# Fitting a minibinder to the charged surface of NsrR

How can a small protein cover exposed hydrophobic side chains while also satisfying the positive charges around them? This site on NsrR, an HTH-type transcriptional regulator from Pseudomonadota, poses that problem, with methionine and valine lying among arginines and lysines.

Target sequence: MKLSSFSDYSLRVLIYLGLQPDRLATVGEITAAFDLSRGHLMKVVHQLGKAGYLETVRGKGGGIRLGRTPEDIVLGQVIRHTEGRIELVECFSGESHCRIQPACRLRAILAEALGAMFRVLDAYTLADLLRQPESLESIIGLSAAVPLVPEGRAG

Starting minibinder: MSLDGFRAYYERLRRKLEARGATEAIELLDLVFDEFEREAEREGELSDENLREFIDILLDTNPEFAEVIN

All structures and binding effects described here come from computational prediction, not laboratory measurement. Each mutant is made from the best design so far, called the template, and compared with it. The template changes only where stated.

## Helix 2 and its neighbours

What happens with the binder replacement p.Glu24Tyr in helix 2?

Result: Predicted affinity is lower. Binder Glu24 forms a salt bridge with target Lys50, which neutral tyrosine cannot reproduce. That loss may matter, but the mutant cannot be placed reliably on NsrR.

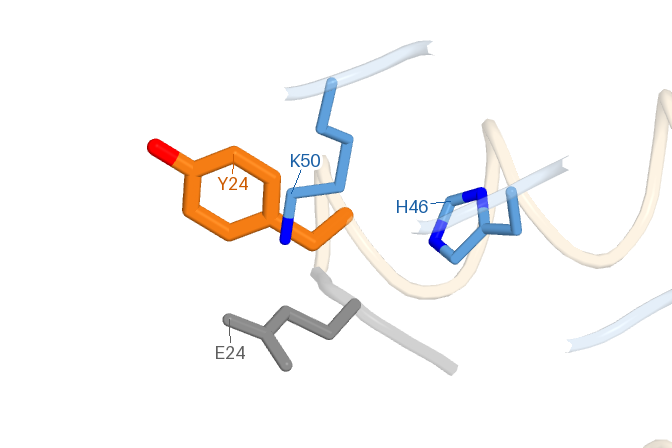
Replacement p.Glu24Tyr, with the old side chain gray, the new one orange, and target His46 and Lys50 blue. These views use one predicted model apiece and draw its polar contacts as dashes; the text follows the consensus of the predictions, so the two can differ.

How does helix 2 respond to p.Leu28Arg with p.Asp30Glu?

Result: Computed binding goes down sharply. In the template, Leu28 rests against target His46, while Asp30 grazes target Arg58. The mutant's position is uncertain. Arginine may suit this positive surface poorly, although neither replacement is tested alone.

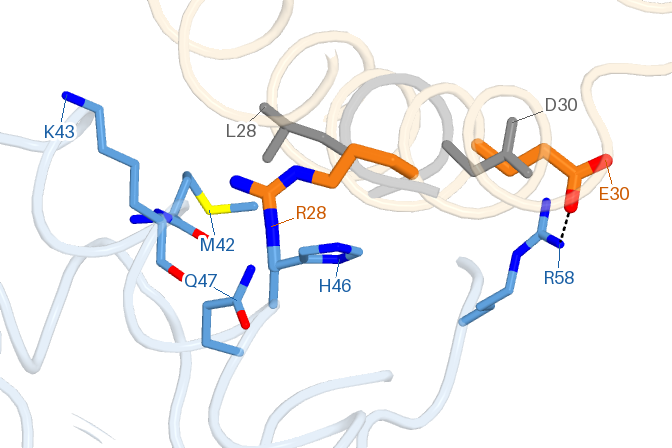
Replacements p.Leu28Arg and p.Asp30Glu, with target Met42, Lys43, His46, Gln47 and Arg58.

What about p.Phe33Met in helix 2 with p.Glu53Ala in helix 3?

Result: The mutant underperforms in silico and yields no dependable complex. Binder Phe33 only brushes target Arg58, whereas binder Glu53 pairs with target Arg38. Removing that salt bridge is one possible cause, but either replacement could contribute.

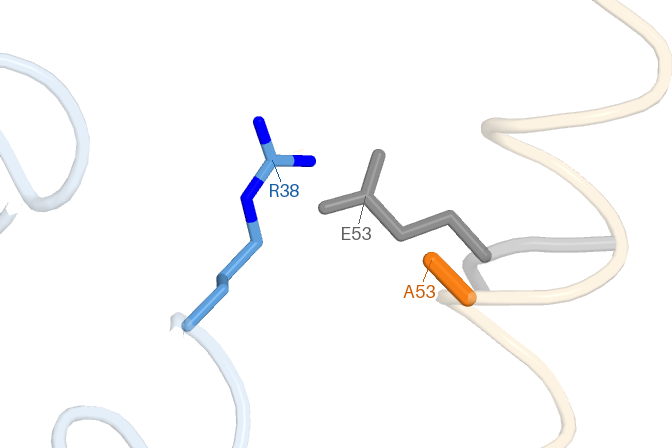
Replacement p.Glu53Ala beside target Arg38.

What does shortening a helix 2 side chain through p.Glu27Ala do?

Result: The mutant is predicted to bind far better and becomes the template. Binder Glu27 only skims target His46 and Lys50, and alanine makes no lasting contact. Elsewhere, binder Phe36 gains packing against target Met42, while binder Asp34 loses its packing against target Arg58. Removing a poorly paired charge may let the helix settle more favorably.

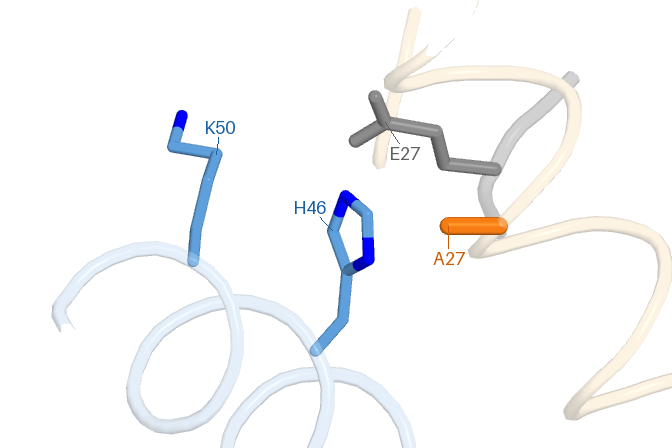
Replacement p.Glu27Ala with target His46 and Lys50.

## Around target Met42

How does p.Val32Phe fare in the middle of helix 2?

Result: Predicted affinity is much lower. Binder Val32 sits against target Met42. Phenylalanine is also hydrophobic but may be too bulky here, though the modelled complex is too uncertain to show a clash.

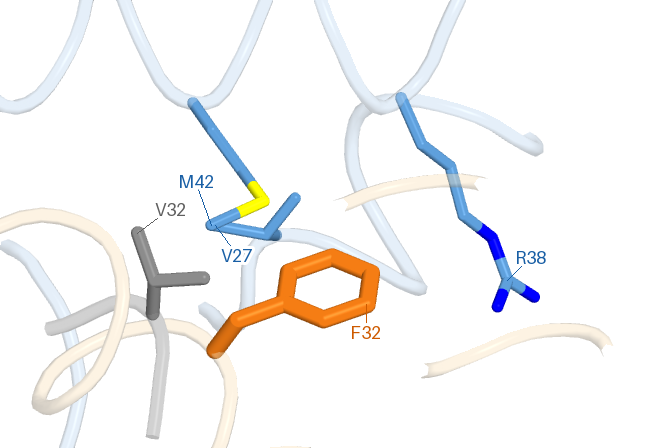
Replacement p.Val32Phe among target Val27, Arg38 and Met42.

What follows from p.Glu35Ile in helix 2 plus p.Ile57Gln in helix 3?

Result: Computed binding drops steeply, leaving no trustworthy arrangement. Binder Glu35 lies against target Val27, Arg38 and Met42, and binder Ile57 covers target Gly39 and Met42. Branching at the former position or polarity at the latter could disturb this packing.

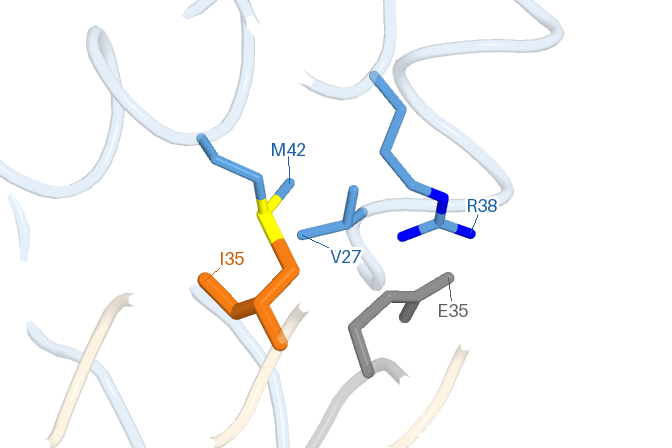
Replacement p.Glu35Ile with target Val27, Arg38 and Met42.

## The flanks at target Arg58 and Lys50

What is the effect of p.Asp30Tyr in helix 2?

Result: This mutant is predicted to bind much worse. In the current template, Asp30 forms a salt bridge with target Arg58. Exchanging its charge for a large ring plausibly explains the decline, although tyrosine's contacts remain unresolved.

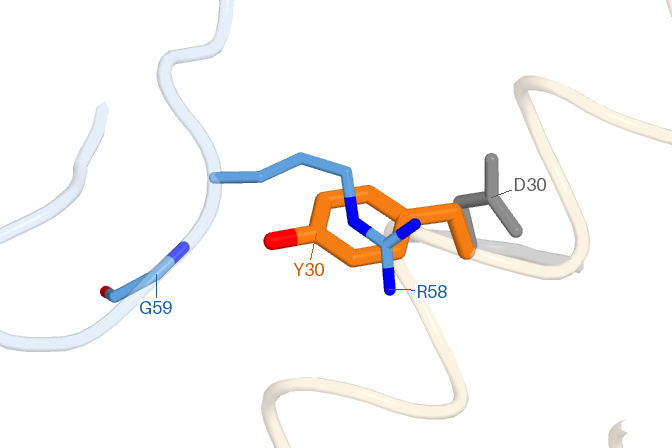
Mutant p.Asp30Tyr laid onto the template's pose, with target Arg58 and Gly59.

How do p.Glu24Asp in helix 2 and p.Asn62Glu in the loop after helix 3 perform together?

Result: Computed binding goes up, and both enter the template. Binder Asp24 preserves the salt bridge to target Lys50. Where Asn62 has no regular partner, binder Glu62 leans on and hydrogen bonds to target His46 and also pairs with Lys50. These additions could explain the gain, but the shorter acid may contribute too.

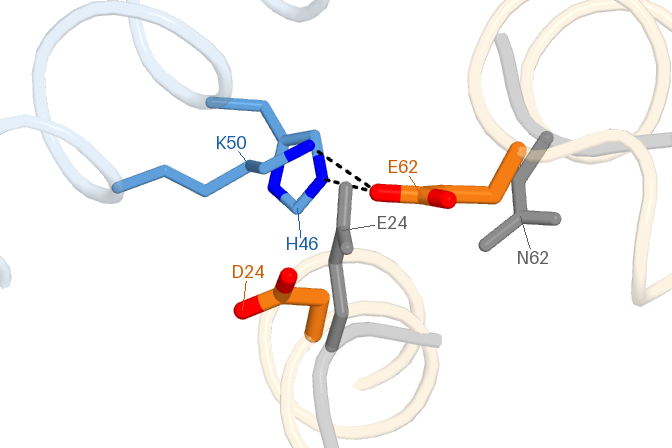
Replacements p.Glu24Asp and p.Asn62Glu beside target His46 and Lys50.

## Helix 1 and the central patch

What does p.Tyr10Asp do in helix 1?

Result: The mutant underperforms badly in silico. Binder Tyr10 hydrogen bonds to target Arg58, whereas aspartate finds no stable partner and the binder docks differently. Despite its complementary charge, aspartate may lack the necessary reach.

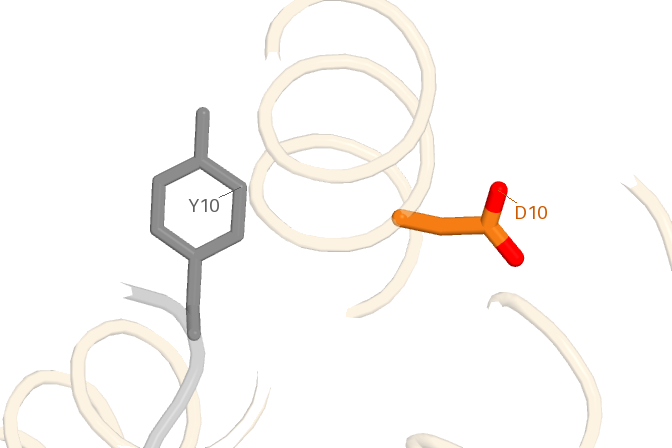
Replacement p.Tyr10Asp, with the template laid onto the mutant's pose.

And p.Tyr10Gln combined with p.Leu31Ile in helix 2?

Result: Predicted affinity is lower. Glutamine loses the hydrogen bond to target Arg58. Binder Ile31 retains target Val45 and His46 but trades Met42 for Thr56, and the salt bridge from binder Asp60 to target Lys43 disappears. Any of these shifts could be responsible.

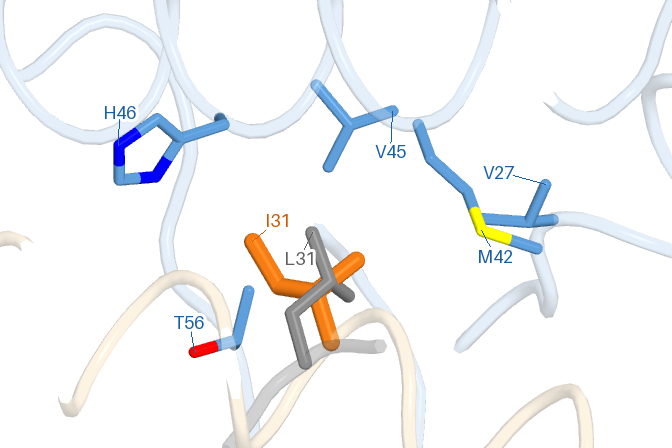
Replacement p.Leu31Ile among target Val27, Met42, Val45, His46 and Thr56.

How does p.Lys16Arg in helix 1 compare?

Result: Computed binding is essentially unchanged. Neither side chain consistently reaches the target, and both are positive, which probably explains the tie.

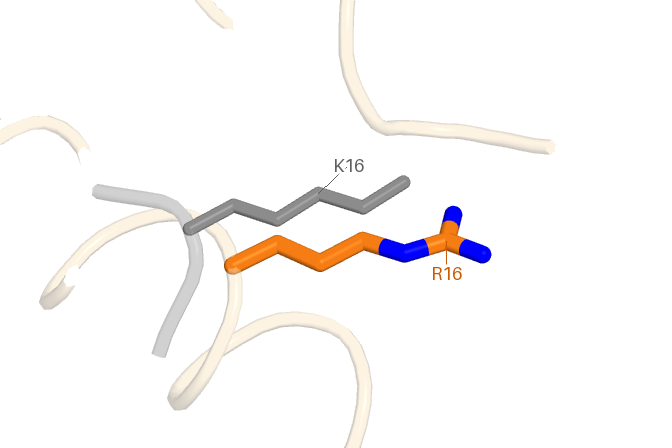
Replacement p.Lys16Arg, with no target residue near enough to draw.

What happens with p.Leu28His in helix 2?

Result: The mutant is predicted to bind far worse and has no reliable placement. Binder Leu28 offers target His46 a nonpolar surface. Histidine, like the earlier arginine, is more polar and differently shaped, suggesting that this spot prefers aliphatic packing.

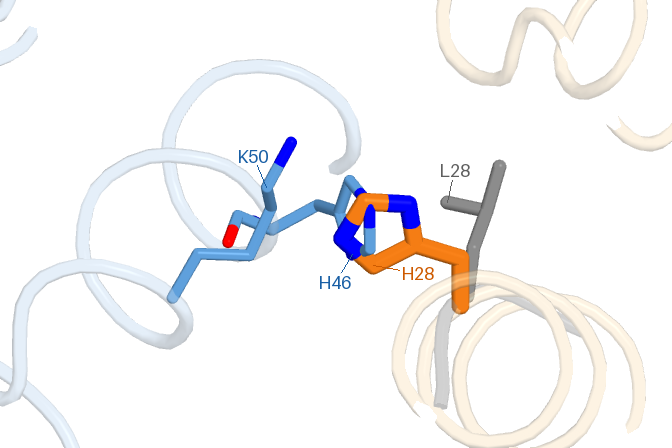
Mutant p.Leu28His laid onto the template's pose, with target His46 and Lys50.

What comes of pairing p.Val32Ala with p.Glu43Gln, both in helix 2?

Result: Predicted affinity is much lower. Unlike valine, binder Ala32 scarcely reaches target Met42, and binder Asp60 loses its bridge to target Lys43. Binder position 43 has no persistent target contact before or after. This comparison cannot separate the replacements' effects.

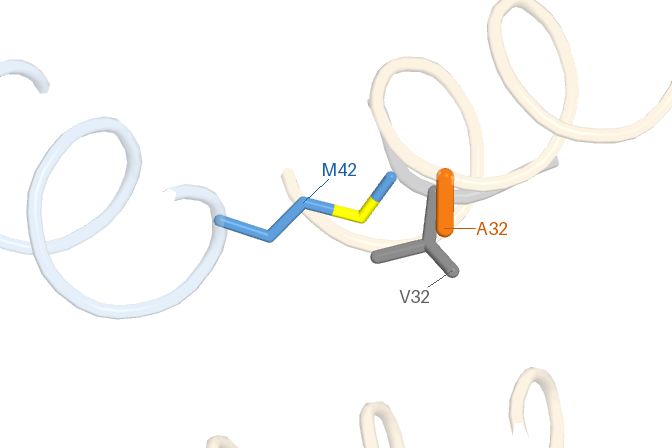
Replacement p.Val32Ala beside target Met42.

## The polar rim

How does the binder's loop respond to p.Glu62Trp?

Result: Computed binding goes down. Tryptophan gives up glutamate's hold on target His46 and Lys50 and establishes nothing durable instead. This supports the inference that a carboxylate is useful here.

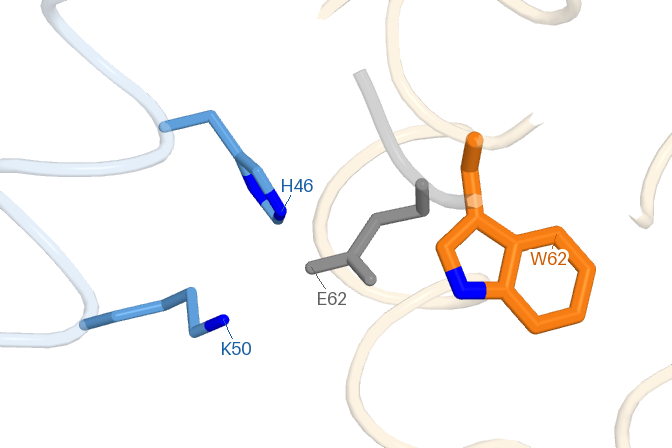
Replacement p.Glu62Trp with target His46 and Lys50.

What about p.Glu35Trp in helix 2 with p.Glu53Tyr in helix 3?

Result: Predicted affinity is about the same. Binder Trp35 keeps glutamate's packing partners and adds target Gly28. Binder Tyr53 exchanges the salt bridge to target Arg38 for packing against Arg38 and Gly39, plus a hydrogen bond to that glycine's backbone. Binder Phe36 and Ile57 lose their packing against target Met42, perhaps cancelling the gains.

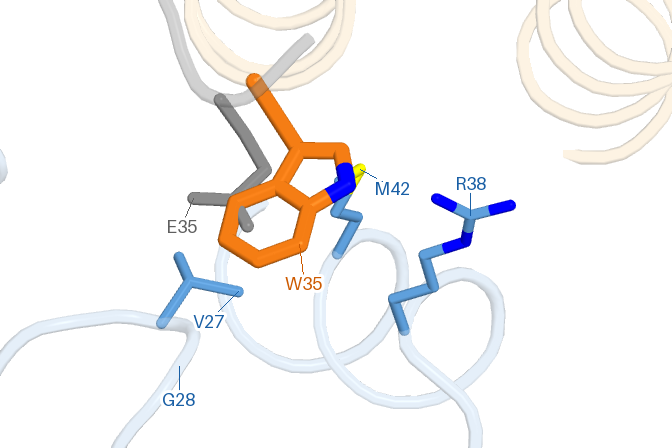
Replacement p.Glu35Trp among target Val27, Gly28, Arg38 and Met42.

What does p.Asp24Tyr do in helix 2?

Result: The mutant roughly matches the template in silico. Tyrosine still rests on target Lys50, without the salt bridge, and binder Ile57 slips off target Met42. Tyrosine may be more tolerable than in the starting design because binder Glu62 now also pairs with that lysine.

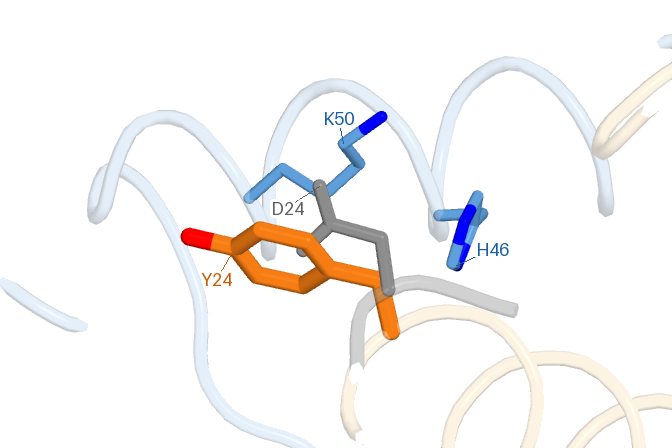
Replacement p.Asp24Tyr beside target His46 and Lys50.

## The middle of helix 2 and its surroundings

How does p.Val32Ala fare alongside p.Glu49Ala in helix 3?

Result: The mutant outperforms the template in silico and takes its place. Again, contact with target Met42 thins and binder Asp60 loses its bridge to target Lys43. Binder position 49 has no regular target partner in either form, so the contacts do not explain the gain. The contrast with the p.Glu43Gln pairing shows how much the accompanying replacement matters.

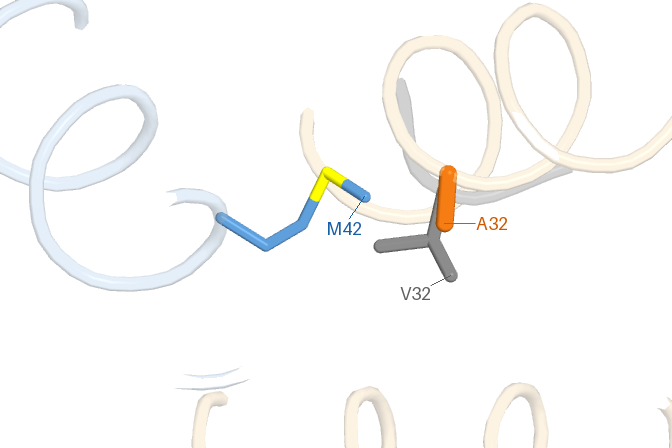
Replacement p.Val32Ala next to target Met42.

What follows from p.Leu31Asp with p.Arg38Asn, both in the binder's helix 2?

Result: Computed binding falls sharply, and no credible complex emerges. Binder Leu31 nestles against target Met42, Val45 and His46, while binder Arg38 only brushes target Thr26 and nearby loop glycines. Burying a charge in leucine's place is a plausible cause, though it is not isolated.

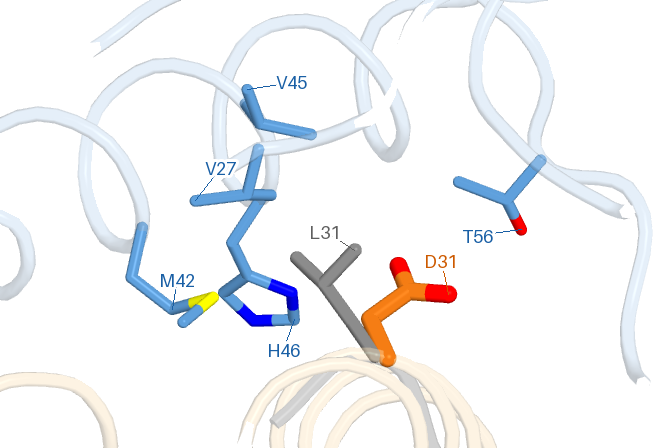
Replacement p.Leu31Asp laid onto the template's pose, with target Val27, Met42, Val45, His46 and Thr56.

How does p.Ala32Val in helix 2 combine with p.Glu62Ala in the loop?

Result: The mutant is predicted to bind worse. Valine restores packing against target Met42, but binder Ala62 lets go of target His46 and Lys50. Binder Glu35 also loses a hydrogen bond to the backbone of target Gly28. These polar losses may outweigh any benefit from valine.

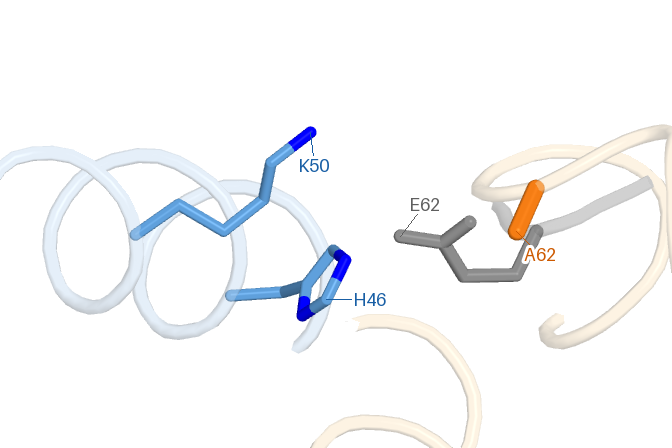
Replacement p.Glu62Ala with target His46 and Lys50.

## The whole interface

The best design carries p.Glu24Asp, p.Glu27Ala, p.Val32Ala, p.Glu49Ala and p.Asn62Glu. It is predicted to bind far better than the start, with a confidently modelled interface.

Final sequence: MSLDGFRAYYERLRRKLEARGATDAIALLDLAFDEFEREAEREGELSDANLREFIDILLDTEPEFAEVIN

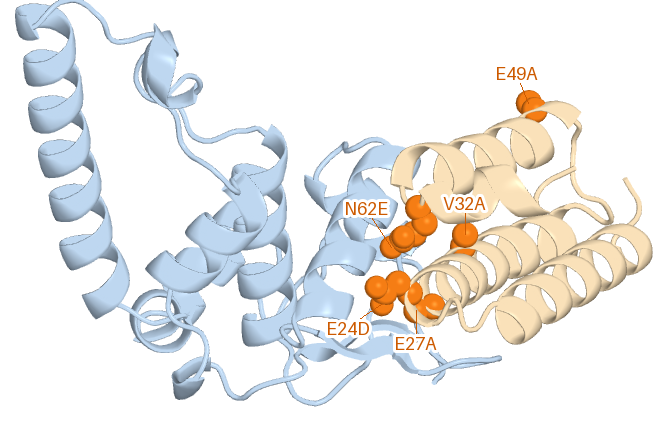
The final complex, with NsrR pale blue, the binder pale orange, and side chains that differ from the start as orange spheres.

The predictions favor a nonpolar centre, with binder Leu28, Leu31, Phe36 and Ile57 covering the patch around target Met42, Val45 and His46. Around it, they favor polar partners for the target's positive charges. Binder Asp30, Asp34 and the hydrogen-bonding Tyr10 meet target Arg58, while binder Glu39 and Glu53 meet target Arg38. Binder Asp24 and Glu62 share target Lys50, with Glu62 also engaging target His46.

Acids are not favored everywhere: alanine does much better at binder position 27, and alanines at 32 and 49 help as a pair. Aromatic rings are tolerated at 35 and 53 together, and at 24 in a template containing Glu62. The predictions argue against large rings at 30, 32 or 62, polar residues at 28, and aspartate at 10. On evidence from paired replacements only, they also discourage disturbing binder Leu31 or Glu43.